User: The target is a bacterial type II toxin-antitoxin system toxin of the RelE/ParE family.

Target sequence: MKIIYKDTFVERFEKQLKYIAKNNPKSARKLKSELLQRIKSIPENPYLFRKSIYFENDSIRDLVHKGYTIVFRIHENQIELFGFIRFQEKPTD

Starting antibody Fv: VH: EVQLVESGGGLVQPGGSLRLSCAASGFTFDDYQIHWVRQAPGKGLEWVARIYAGDDSTRYADSVKGRFTISADTSKNTAYLQMNSLRAEDTAVYYCARRREGFSDGSHIFDYWGQGTLVTVSS VL: DIQMTQSPSSLSASVGDRVTITCRASQDLDTMDVNLLAWYQQKPGKAPKLLIYWASKLQSGVPSRFSGSGSGTDFTLTISSLQPEDFATYYCQQGNYTSWTFGQGTKVEIK

Modelled complex:
């Protein structure tokens, strides 16, 4: 099963990593490494990930990691990563 | 066979307008971004604009923002560059090139280019 | 935008020489564990031709005397044994998801 990184995912992922790296480059590199590792495990059992809370489509799933959500779509022979969302724990401080 | 064919170049006075076309064939048009890259006589390559027909998203170089508009007609597999308020520094050969949408092996490159169309902006 | 600086601007070499062209980016080009750096060859009156992608991968149909190396901000194109048909201008290019920038070019002349 092939992993496809859509530009909408890559743009948001890179934007967030650059934001973190402004003050904390080691944390940015660690987050990147952890997320890429989790992404590479998706093809083993893609349907074990929760149904996306953002879409009414059984083939769209969420990978949640440390307050981030990666939204992906399952196709026949490929996994398409298209969303990257920072989960906000509370709307106020 | 993958092909990109530019047309619509010519001689135009400063302040004038031209519309360039990039006719594509041999690939799924909606899977690719179409880019315009120009080359002034004796100079290097300069990226101008791109469109992804899959979502109609566009991007422009700062040098052309507000003057150039990129568009696509998926039914004709053709991208267009409308160039308005032309200046002498816009004189160049204009190439179109494709870049696969997304991140996969061989992505983020211009693997096929057209032969170019000459735009001359002169009094 | 990411600035791309090539060196040298031009060079002359004999057939059979090993030729090296360098390219420096103003920012790290690592994206999704690859370096988004391409090399193009352009002959007079022709469209550019892709030689190398992702810093070091050889495009199909390109002779094996061409190779690319480097990572981060510093990259090199090497022609191991210069041939007469290698007279051309060479461009490096970074192309991510939002910006596309070319180096100024390196003209290679055969003695």
């Amino acid at each position: 099963m092939k992993i496809i990184y859509k530009d909408t995912f890559v743009e948001r992922f890179e934007k967030q990593l650059k934001y973190i790296a402004k003050n904390n480059p080691k944390s940015a590199r660690k987050l990147k490494s952890e997320l890429l590792q989790r992404i590479k495990s998706i093809p083993e059992n893609p349907y074990l990930f929760r149904k996306s809370i953002y879409f009414e489509n059984d083939s769209i799933r969420d990978l949640v990691h440390k307050g981030y959500t990666i939204v992906f779509r399952i196709h026949e022979n490929q996994i398409e990563l298209f969303g990257f969302i920072r989960f906000q724990e509370k709307p106020t401080d | 066979e993958v092909q990109l064919v530019e047309s619509g170049g010519g001689l135009v006075q400063p302040g004038g307008s031209l519309r360039l076309s990039c006719a594509a064939s041999g690939f799924t048009f909606d899977d690719y971004q179409i880019h315009w890259v120009r080359q002034a006589p004796g100079k290097g390559l300069e990226w101008v604009a791109r469109i992804y027909a899959g979502d109609d998203s566009t991007r422009y170089a700062d040098s052309v923002k507000g003057r150039f508009t990129i568009s696509a007609d998926t039914s004709k597999n053709t991208a267009y560059l409308q160039m308005n308020s032309l200046r002498a520094e816009d004189t160049a050969v204009y190439y179109c090139a494709r870049r696969r949408e997304g991140f996969s092996d061989g992505s983020h490159i211009f693997d096929y280019w057209g032969q170019g169309t000459l735009v001359t902006v002169s009094s | 935008d990411i600035q791309m600086t090539q060196s040298p601007s031009s060079l002359s070499a004999s057939v059979g020489d090993r030729v090296t062209i360098t390219c420096r980016a103003s920012q790290d080009l690592d994206t999704m564990d690859v370096n988004l750096l391409a090399w193009y060859q352009q002959k007079p009156g022709k469209a550019p031709k892709l030689l190398i992608y992702w810093a070091s991968k050889l495009q199909s149909g390109v002779p094996s005397r061409f190779s690319g190396s480097g990572s981060g901000t510093d990259f090199t194109l090497t022609i191991s044994s210069l041939q007469p048909e290698d007279f051309a201008t060479y461009y490096c290019q970074q192309g991510n998801y939002t910006s596309w920038t070319f180096g100024q070019g390196t003209k290679v002349e055969i003695k």

None of these binders has been made or assayed, so every structure and outcome is a prediction.

In the first trial, what does L:V34->W do? H: and L: mark the binder's heavy and light chains, each numbered sequentially.

Reply: It ranks far better and becomes the reference, the design on which further mutations are made. L:V34, in CDR-L1, has no lasting contact with the target, whereas the broad tryptophan ring reaches target Y5. Other contacts appear too: H:F103 rests against target V10, L:M32 makes a backbone hydrogen bond with target K32, and L:D33 forms a salt bridge with target K40. The added aromatic packing may help settle the whole loop.

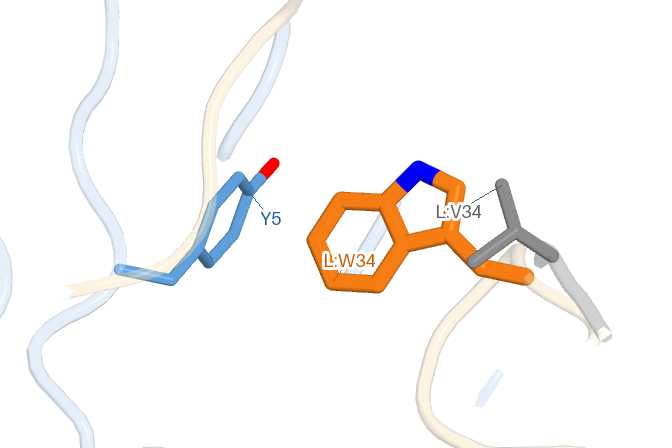
L:V34->W beside target Y5, with the old side chain in gray, the new one in orange and the target in blue. Dashes in these pictures mark polar contacts in a single prediction; the text counts only contacts that most of the models share.

User: What about L:Y97->G?

Reply: It is predicted to impair binding greatly. In CDR-L3, L:Y97 lies across target D7, V10, E11 and E14 on a helix. The glycine variant cannot be placed reliably, plausibly because that broad packing surface is gone.

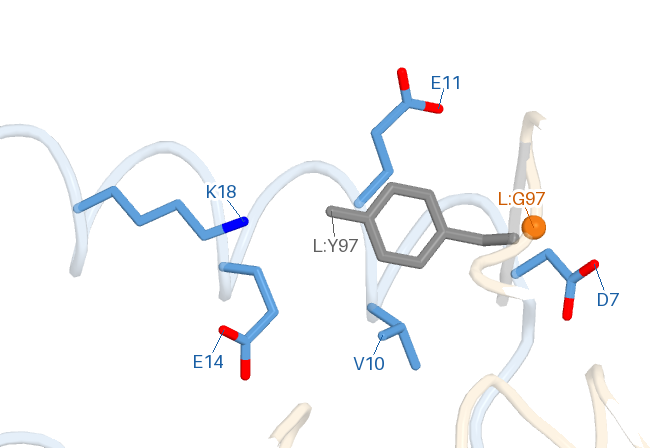
L:Y97->G overlaid on the earlier pose, with target D7, V10, E11 and E14.

User: How does L:T31->K fare?

Reply: It ranks far worse. L:T31 in CDR-L1 sits against target E14, and with lysine no dependable binding pose emerges. A positive charge beside a glutamate looks attractive on paper, so the contacts do not explain this result.

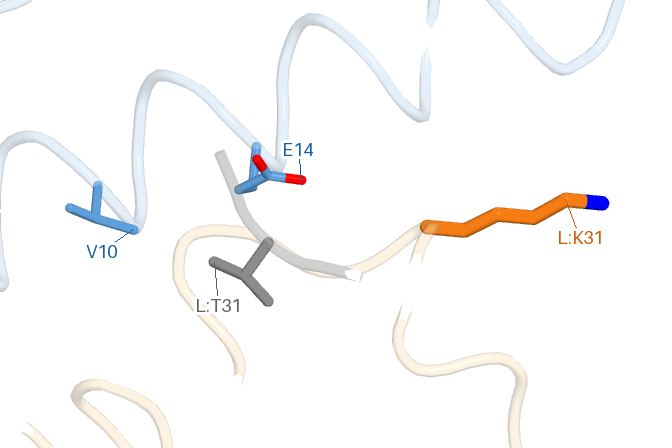
L:T31->K overlaid on the earlier pose, near target V10 and E14.

User: And H:R99->H?

Reply: This is a far poorer predicted binder. H:R99 in CDR-H3 forms a salt bridge with target D7, while histidine keeps no consistent contact. It is shorter and mostly uncharged, so it probably lacks both the reach and the charge to hold the aspartate. New packing between H:F103 and target Y5 does not compensate.

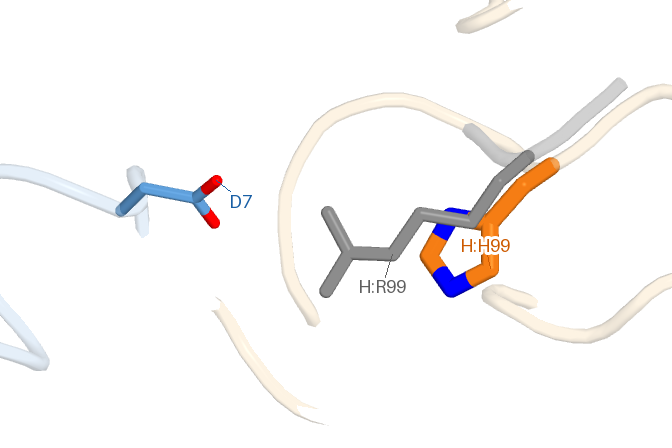
H:R99->H with target D7.

User: What happens with H:G106->S and L:D30->E together?

Reply: The pair is predicted to improve binding, and both mutations join the reference. In CDR-H3, H:G106 has no regular partner, while serine just grazes target K2. In CDR-L1, glutamate keeps the salt bridge that aspartate makes with target K32. The longer acid may reach more comfortably, or serine may restrain its loop, but this trial cannot separate the two.

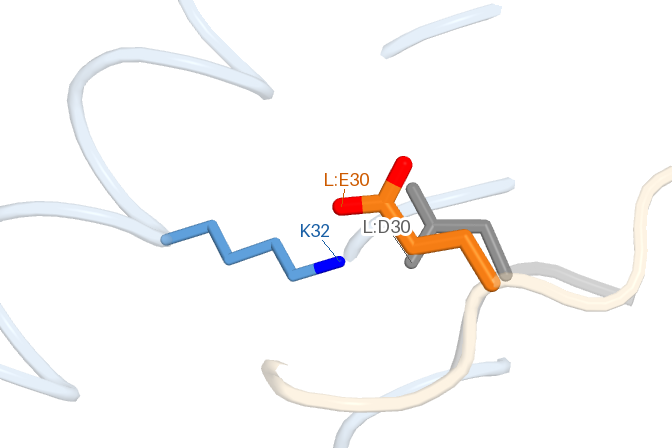
L:D30->E with target K32.

User: What about H:Q33->D with H:F103->Q?

Reply: The variant is far inferior by the score. In the reference, H:Q33 of CDR-H1 hydrogen-bonds to target D7, and H:F103 of CDR-H3 pairs its backbone with that of target Y5 while its ring meets target V10. After the mutations, the binding pose is uncertain. Aspartate could repel target D7, and polar glutamine could suit the valine poorly; either or both may be responsible.

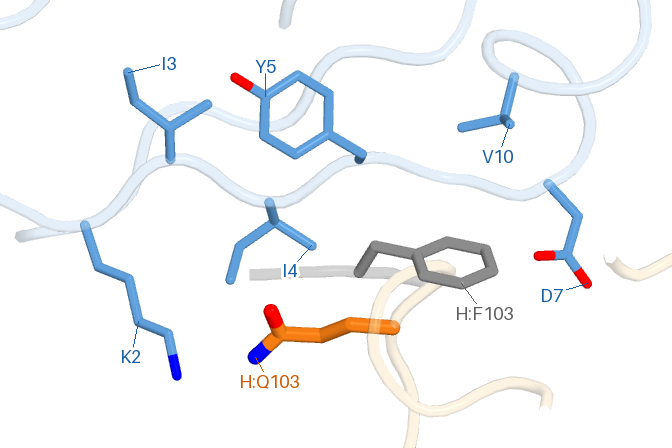
H:F103->Q with target residues including Y5, D7 and V10.

User: How does L:T31->I compare?

Reply: It ranks about the same and is not kept. Isoleucine leans on target E14 just as threonine does. Both side chains are compact and branched near the backbone, which suggests that shape matters more here than the hydroxyl and fits the poor showing of the long lysine.

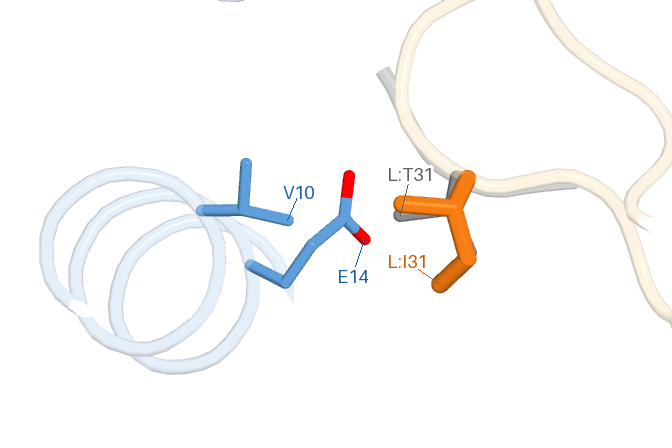
L:T31->I near target V10 and E14.

User: What do H:F103->R and L:Y97->F do together?

Reply: They are predicted to be very harmful. Arginine retains the backbone hydrogen bond with target Y5 but gives up the packing against target V10. L:F97, lacking the tyrosine hydroxyl, still covers target V10 and E11 but no longer D7. The backbone bond from H:G102 to target D7 and the salt bridge from L:E30 to target K32 also disappear, although L:M32 gains contact with target L36. Reduced nonpolar packing may contribute, but neither mutation can be singled out.

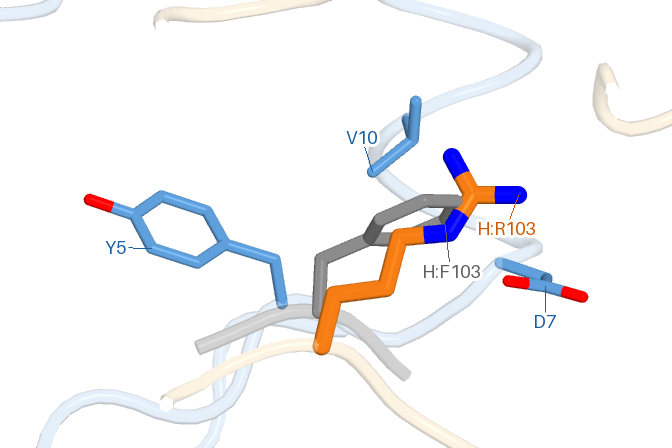
H:F103->R with target Y5, D7 and V10.

User: And H:F103->M alone?

Reply: It is predicted to be harmless but no improvement, so phenylalanine stays. Methionine preserves both the backbone pairing with target Y5 and the contact with target V10, though H:G102 loses its bond to target D7. A sizeable nonpolar side chain seems sufficient here, even without a ring.

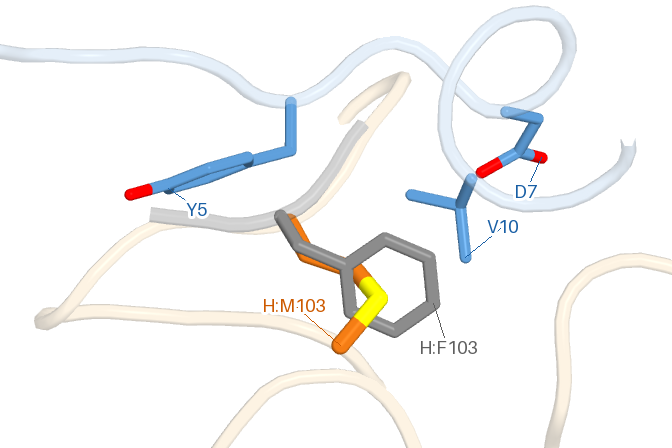
H:F103->M with target Y5, D7 and V10.

User: What comes of H:G102->R with L:E30->Q?

Reply: The combination ranks far worse. H:G102 in CDR-H3 makes a backbone hydrogen bond to target D7, and L:E30 pairs with target K32; the variant has no trustworthy placement. Arginine may crowd a spot where the backbone approaches closely, and glutamine removes the salt bridge's negative charge. Their separate costs are unknown.

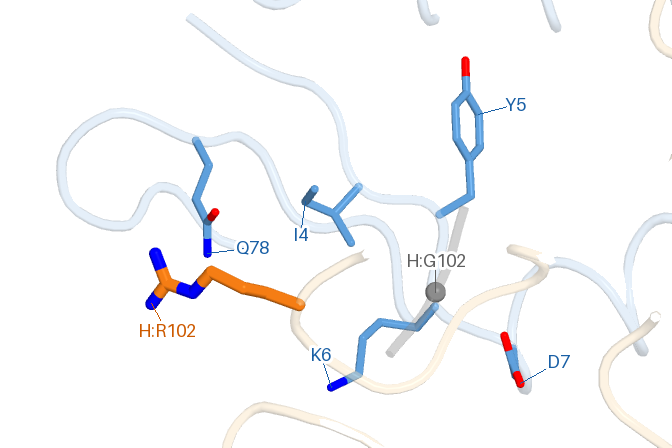
H:G102->R overlaid on the earlier pose, near target Y5, K6, D7 and Q78.

User: How about L:T31->F with L:Y97->F?

Reply: That gives a poorer predicted binder. L:F31 keeps the contact with target E14 and adds V10, while L:F97 keeps target D7, V10 and E11 and adds E14. However, L:M32 trades target V10 for L36, H:G102 loses its bond to target D7, and L:E30 loses its salt bridge with target K32. The rings may gain their contacts by displacing neighbors, though the trial does not show which mutation is at fault.

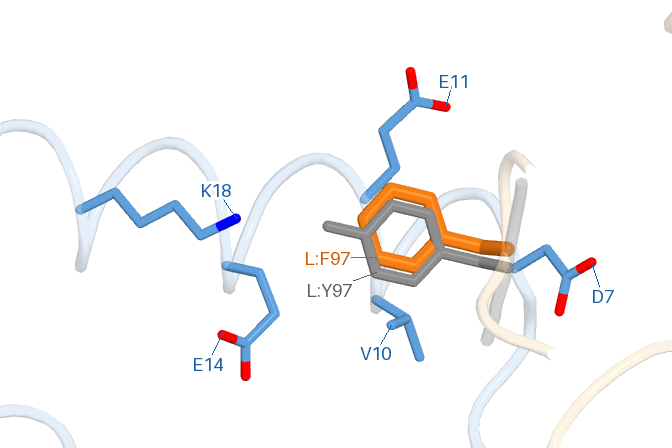
L:Y97->F with target D7, V10, E11 and E14.

User: What does H:S104->Y do?

Reply: It is inferior by the score. H:S104 in CDR-H3 touches target K2, and tyrosine extends that contact along the strand to target I4. H:G102 loses its bond to target D7, but the same loss is tolerated with H:F103->M, so the contacts do not fully explain the drop. The ring's bulk may strain the loop.

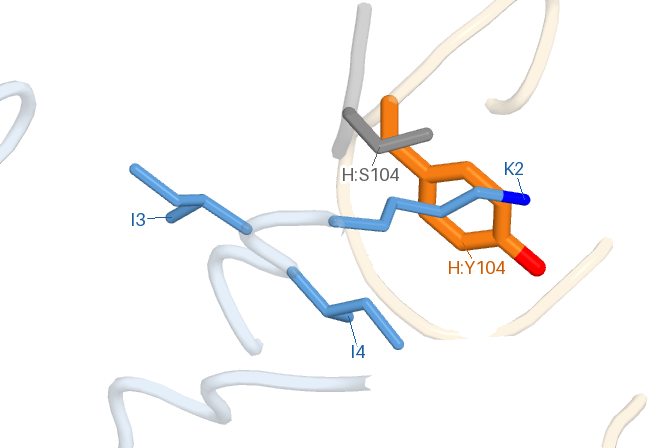
H:S104->Y beside target K2, I3 and I4.

User: And L:M32->Y?

Reply: It is predicted to impair binding severely. L:M32 in CDR-L1 nestles among target Y5, F9, V10 and F13 and makes backbone hydrogen bonds with target E14 and K32. With tyrosine, no convincing complex is found. Flexible methionine probably adapts to this hydrophobic patch in a way that a rigid ring with a polar tip cannot.

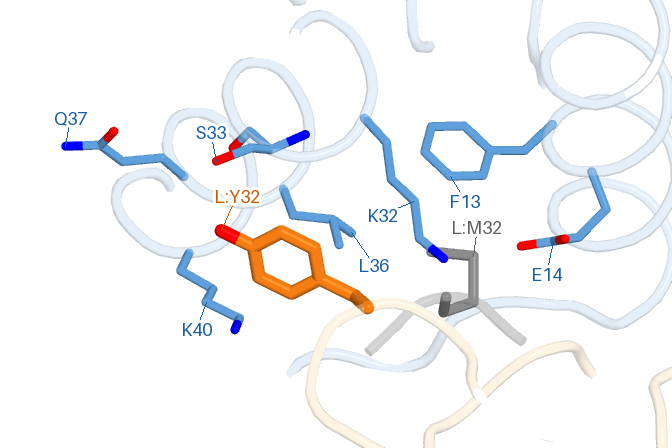
L:M32->Y overlaid on the earlier pose, near target F13, E14, K32 and L36.

User: What is the effect of H:S104->D?

Reply: It ranks far worse. Serine rests against target K2, and although aspartate might be expected to pair with that lysine, the variant cannot be positioned with confidence. The contacts offer no clear cause. Together with the tyrosine trial, this suggests a preference for a small, neutral residue.

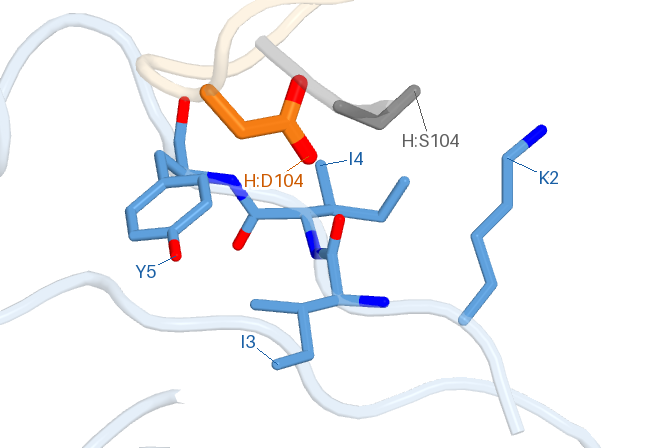
H:S104->D overlaid on the earlier pose, beside target K2, I3, I4 and Y5.

User: What does L:Y97->G do on the current reference?

Reply: Here it ranks about the same, and it is not carried forward. The tyrosine's packing against target D7, V10 and E11 shrinks to a glancing contact with D7, while neighboring L:T98 picks up target E11. That may partly compensate, and the contrast with the earlier trial suggests that the cost depends on the rest of the design.

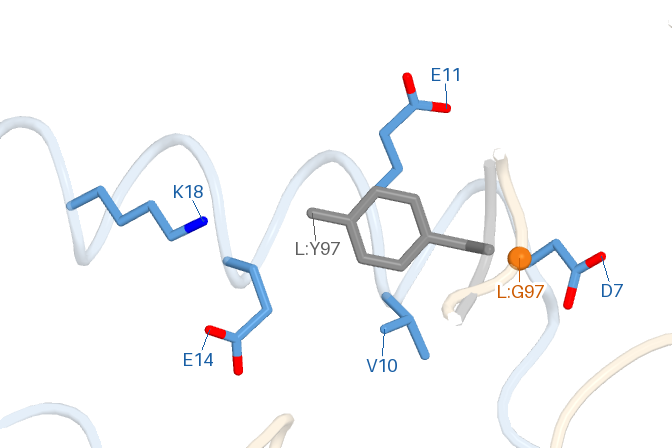
L:Y97->G with target D7, V10, E11 and E14.

User: How does H:Q33->R fare?

Reply: It is a much poorer predicted binder. Glutamine hydrogen-bonds to target D7, whereas the arginine variant finds no reliable pose. Since H:R99 already pairs with that aspartate, a second long, positive side chain may bring crowding and repulsion.

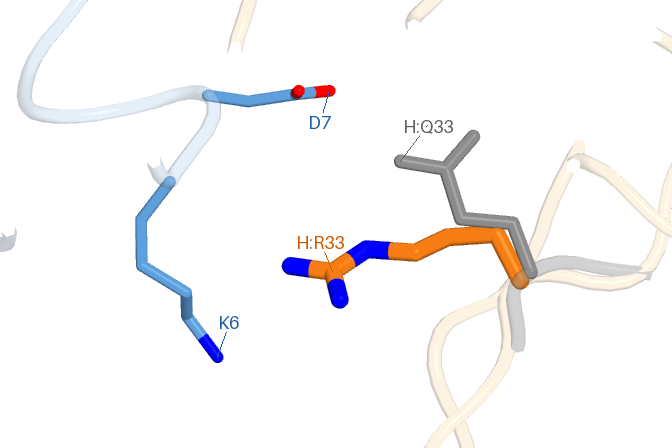
H:Q33->R overlaid on the earlier pose, near target K6 and D7.

User: What about H:E101->D?

Reply: It is predicted to be helpful, and the variant becomes the reference. H:E101 in CDR-H3 lies against target K6, close to the like charge of target D7. Aspartate keeps that contact, adds a salt bridge with target K6 and also packs against D7. The two acids remain close, but the shorter side chain seems to position its charge better for the lysine.

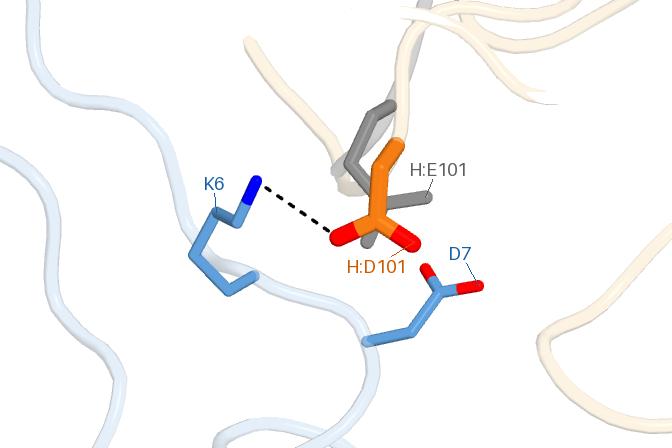
H:E101->D with target K6 and D7.

User: And L:Y97->G on this reference?

Reply: It is far inferior by the score, so tyrosine stays. L:Y97 covers target D7, V10, E11 and E14, while glycine holds no stable contact and the binder shifts on the target. L:M32 loses its backbone bonds with target E14 and K32, and L:D33 loses its salt bridge with target K32. In this setting, the tyrosine appears to brace the pose that CDR-L1 relies on.

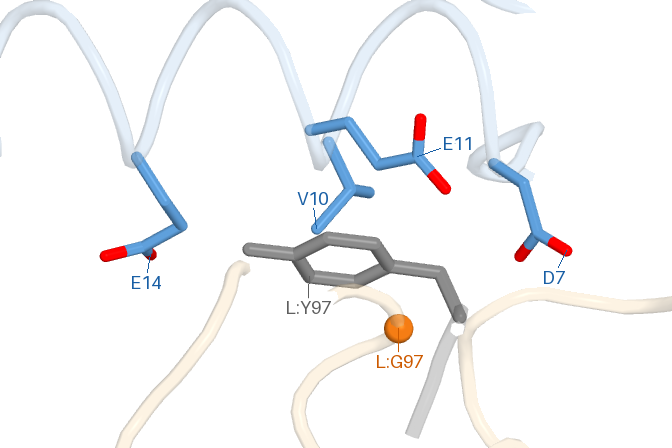
L:Y97->G beside target D7, V10, E11 and E14.

User: Which design is best overall, and what does this target want from a binder?

Reply: The best design carries L:V34->W, L:D30->E, H:G106->S and H:E101->D. It ranks far better than the start, and its interface is predicted with moderate confidence.

Its sequence: VH: EVQLVESGGGLVQPGGSLRLSCAASGFTFDDYQIHWVRQAPGKGLEWVARIYAGDDSTRYADSVKGRFTISADTSKNTAYLQMNSLRAEDTAVYYCARRRDGFSDSSHIFDYWGQGTLVTVSS VL: DIQMTQSPSSLSASVGDRVTITCRASQDLETMDWNLLAWYQQKPGKAPKLLIYWASKLQSGVPSRFSGSGSGTDFTLTISSLQPEDFATYYCQQGNYTSWTFGQGTKVEIK

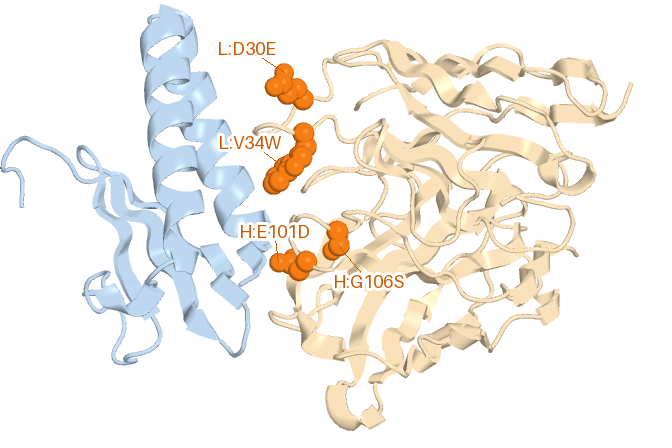
The whole final complex, with the target in pale blue, the binder in pale orange and the side chains that differ from the start as orange spheres.

The predictions favor nonpolar cover for target Y5, F9, V10 and F13: tryptophan at L:34, flexible methionine at L:32, and phenylalanine or methionine at H:103, whose backbone pairs with the target strand. Along the target helix they favor a compact, branched residue at L:31 and tyrosine at L:97, whose removal is tolerated in only one of three settings.

On the polar side, they favor surrounding target D7 with H:R99, H:Q33 and the backbone of H:G102, and meeting target K6 with a short acid at H:101. Target K32 takes an acidic partner from CDR-L1, which is L:D33 in the best design.

They disfavor histidine at H:99, tyrosine at L:32, and a bulky or acidic residue at H:104. They also argue against adding a charge simply because an opposite one is near: L:T31->K, H:Q33->R and H:S104->D all look complementary, yet each is predicted to impair binding greatly.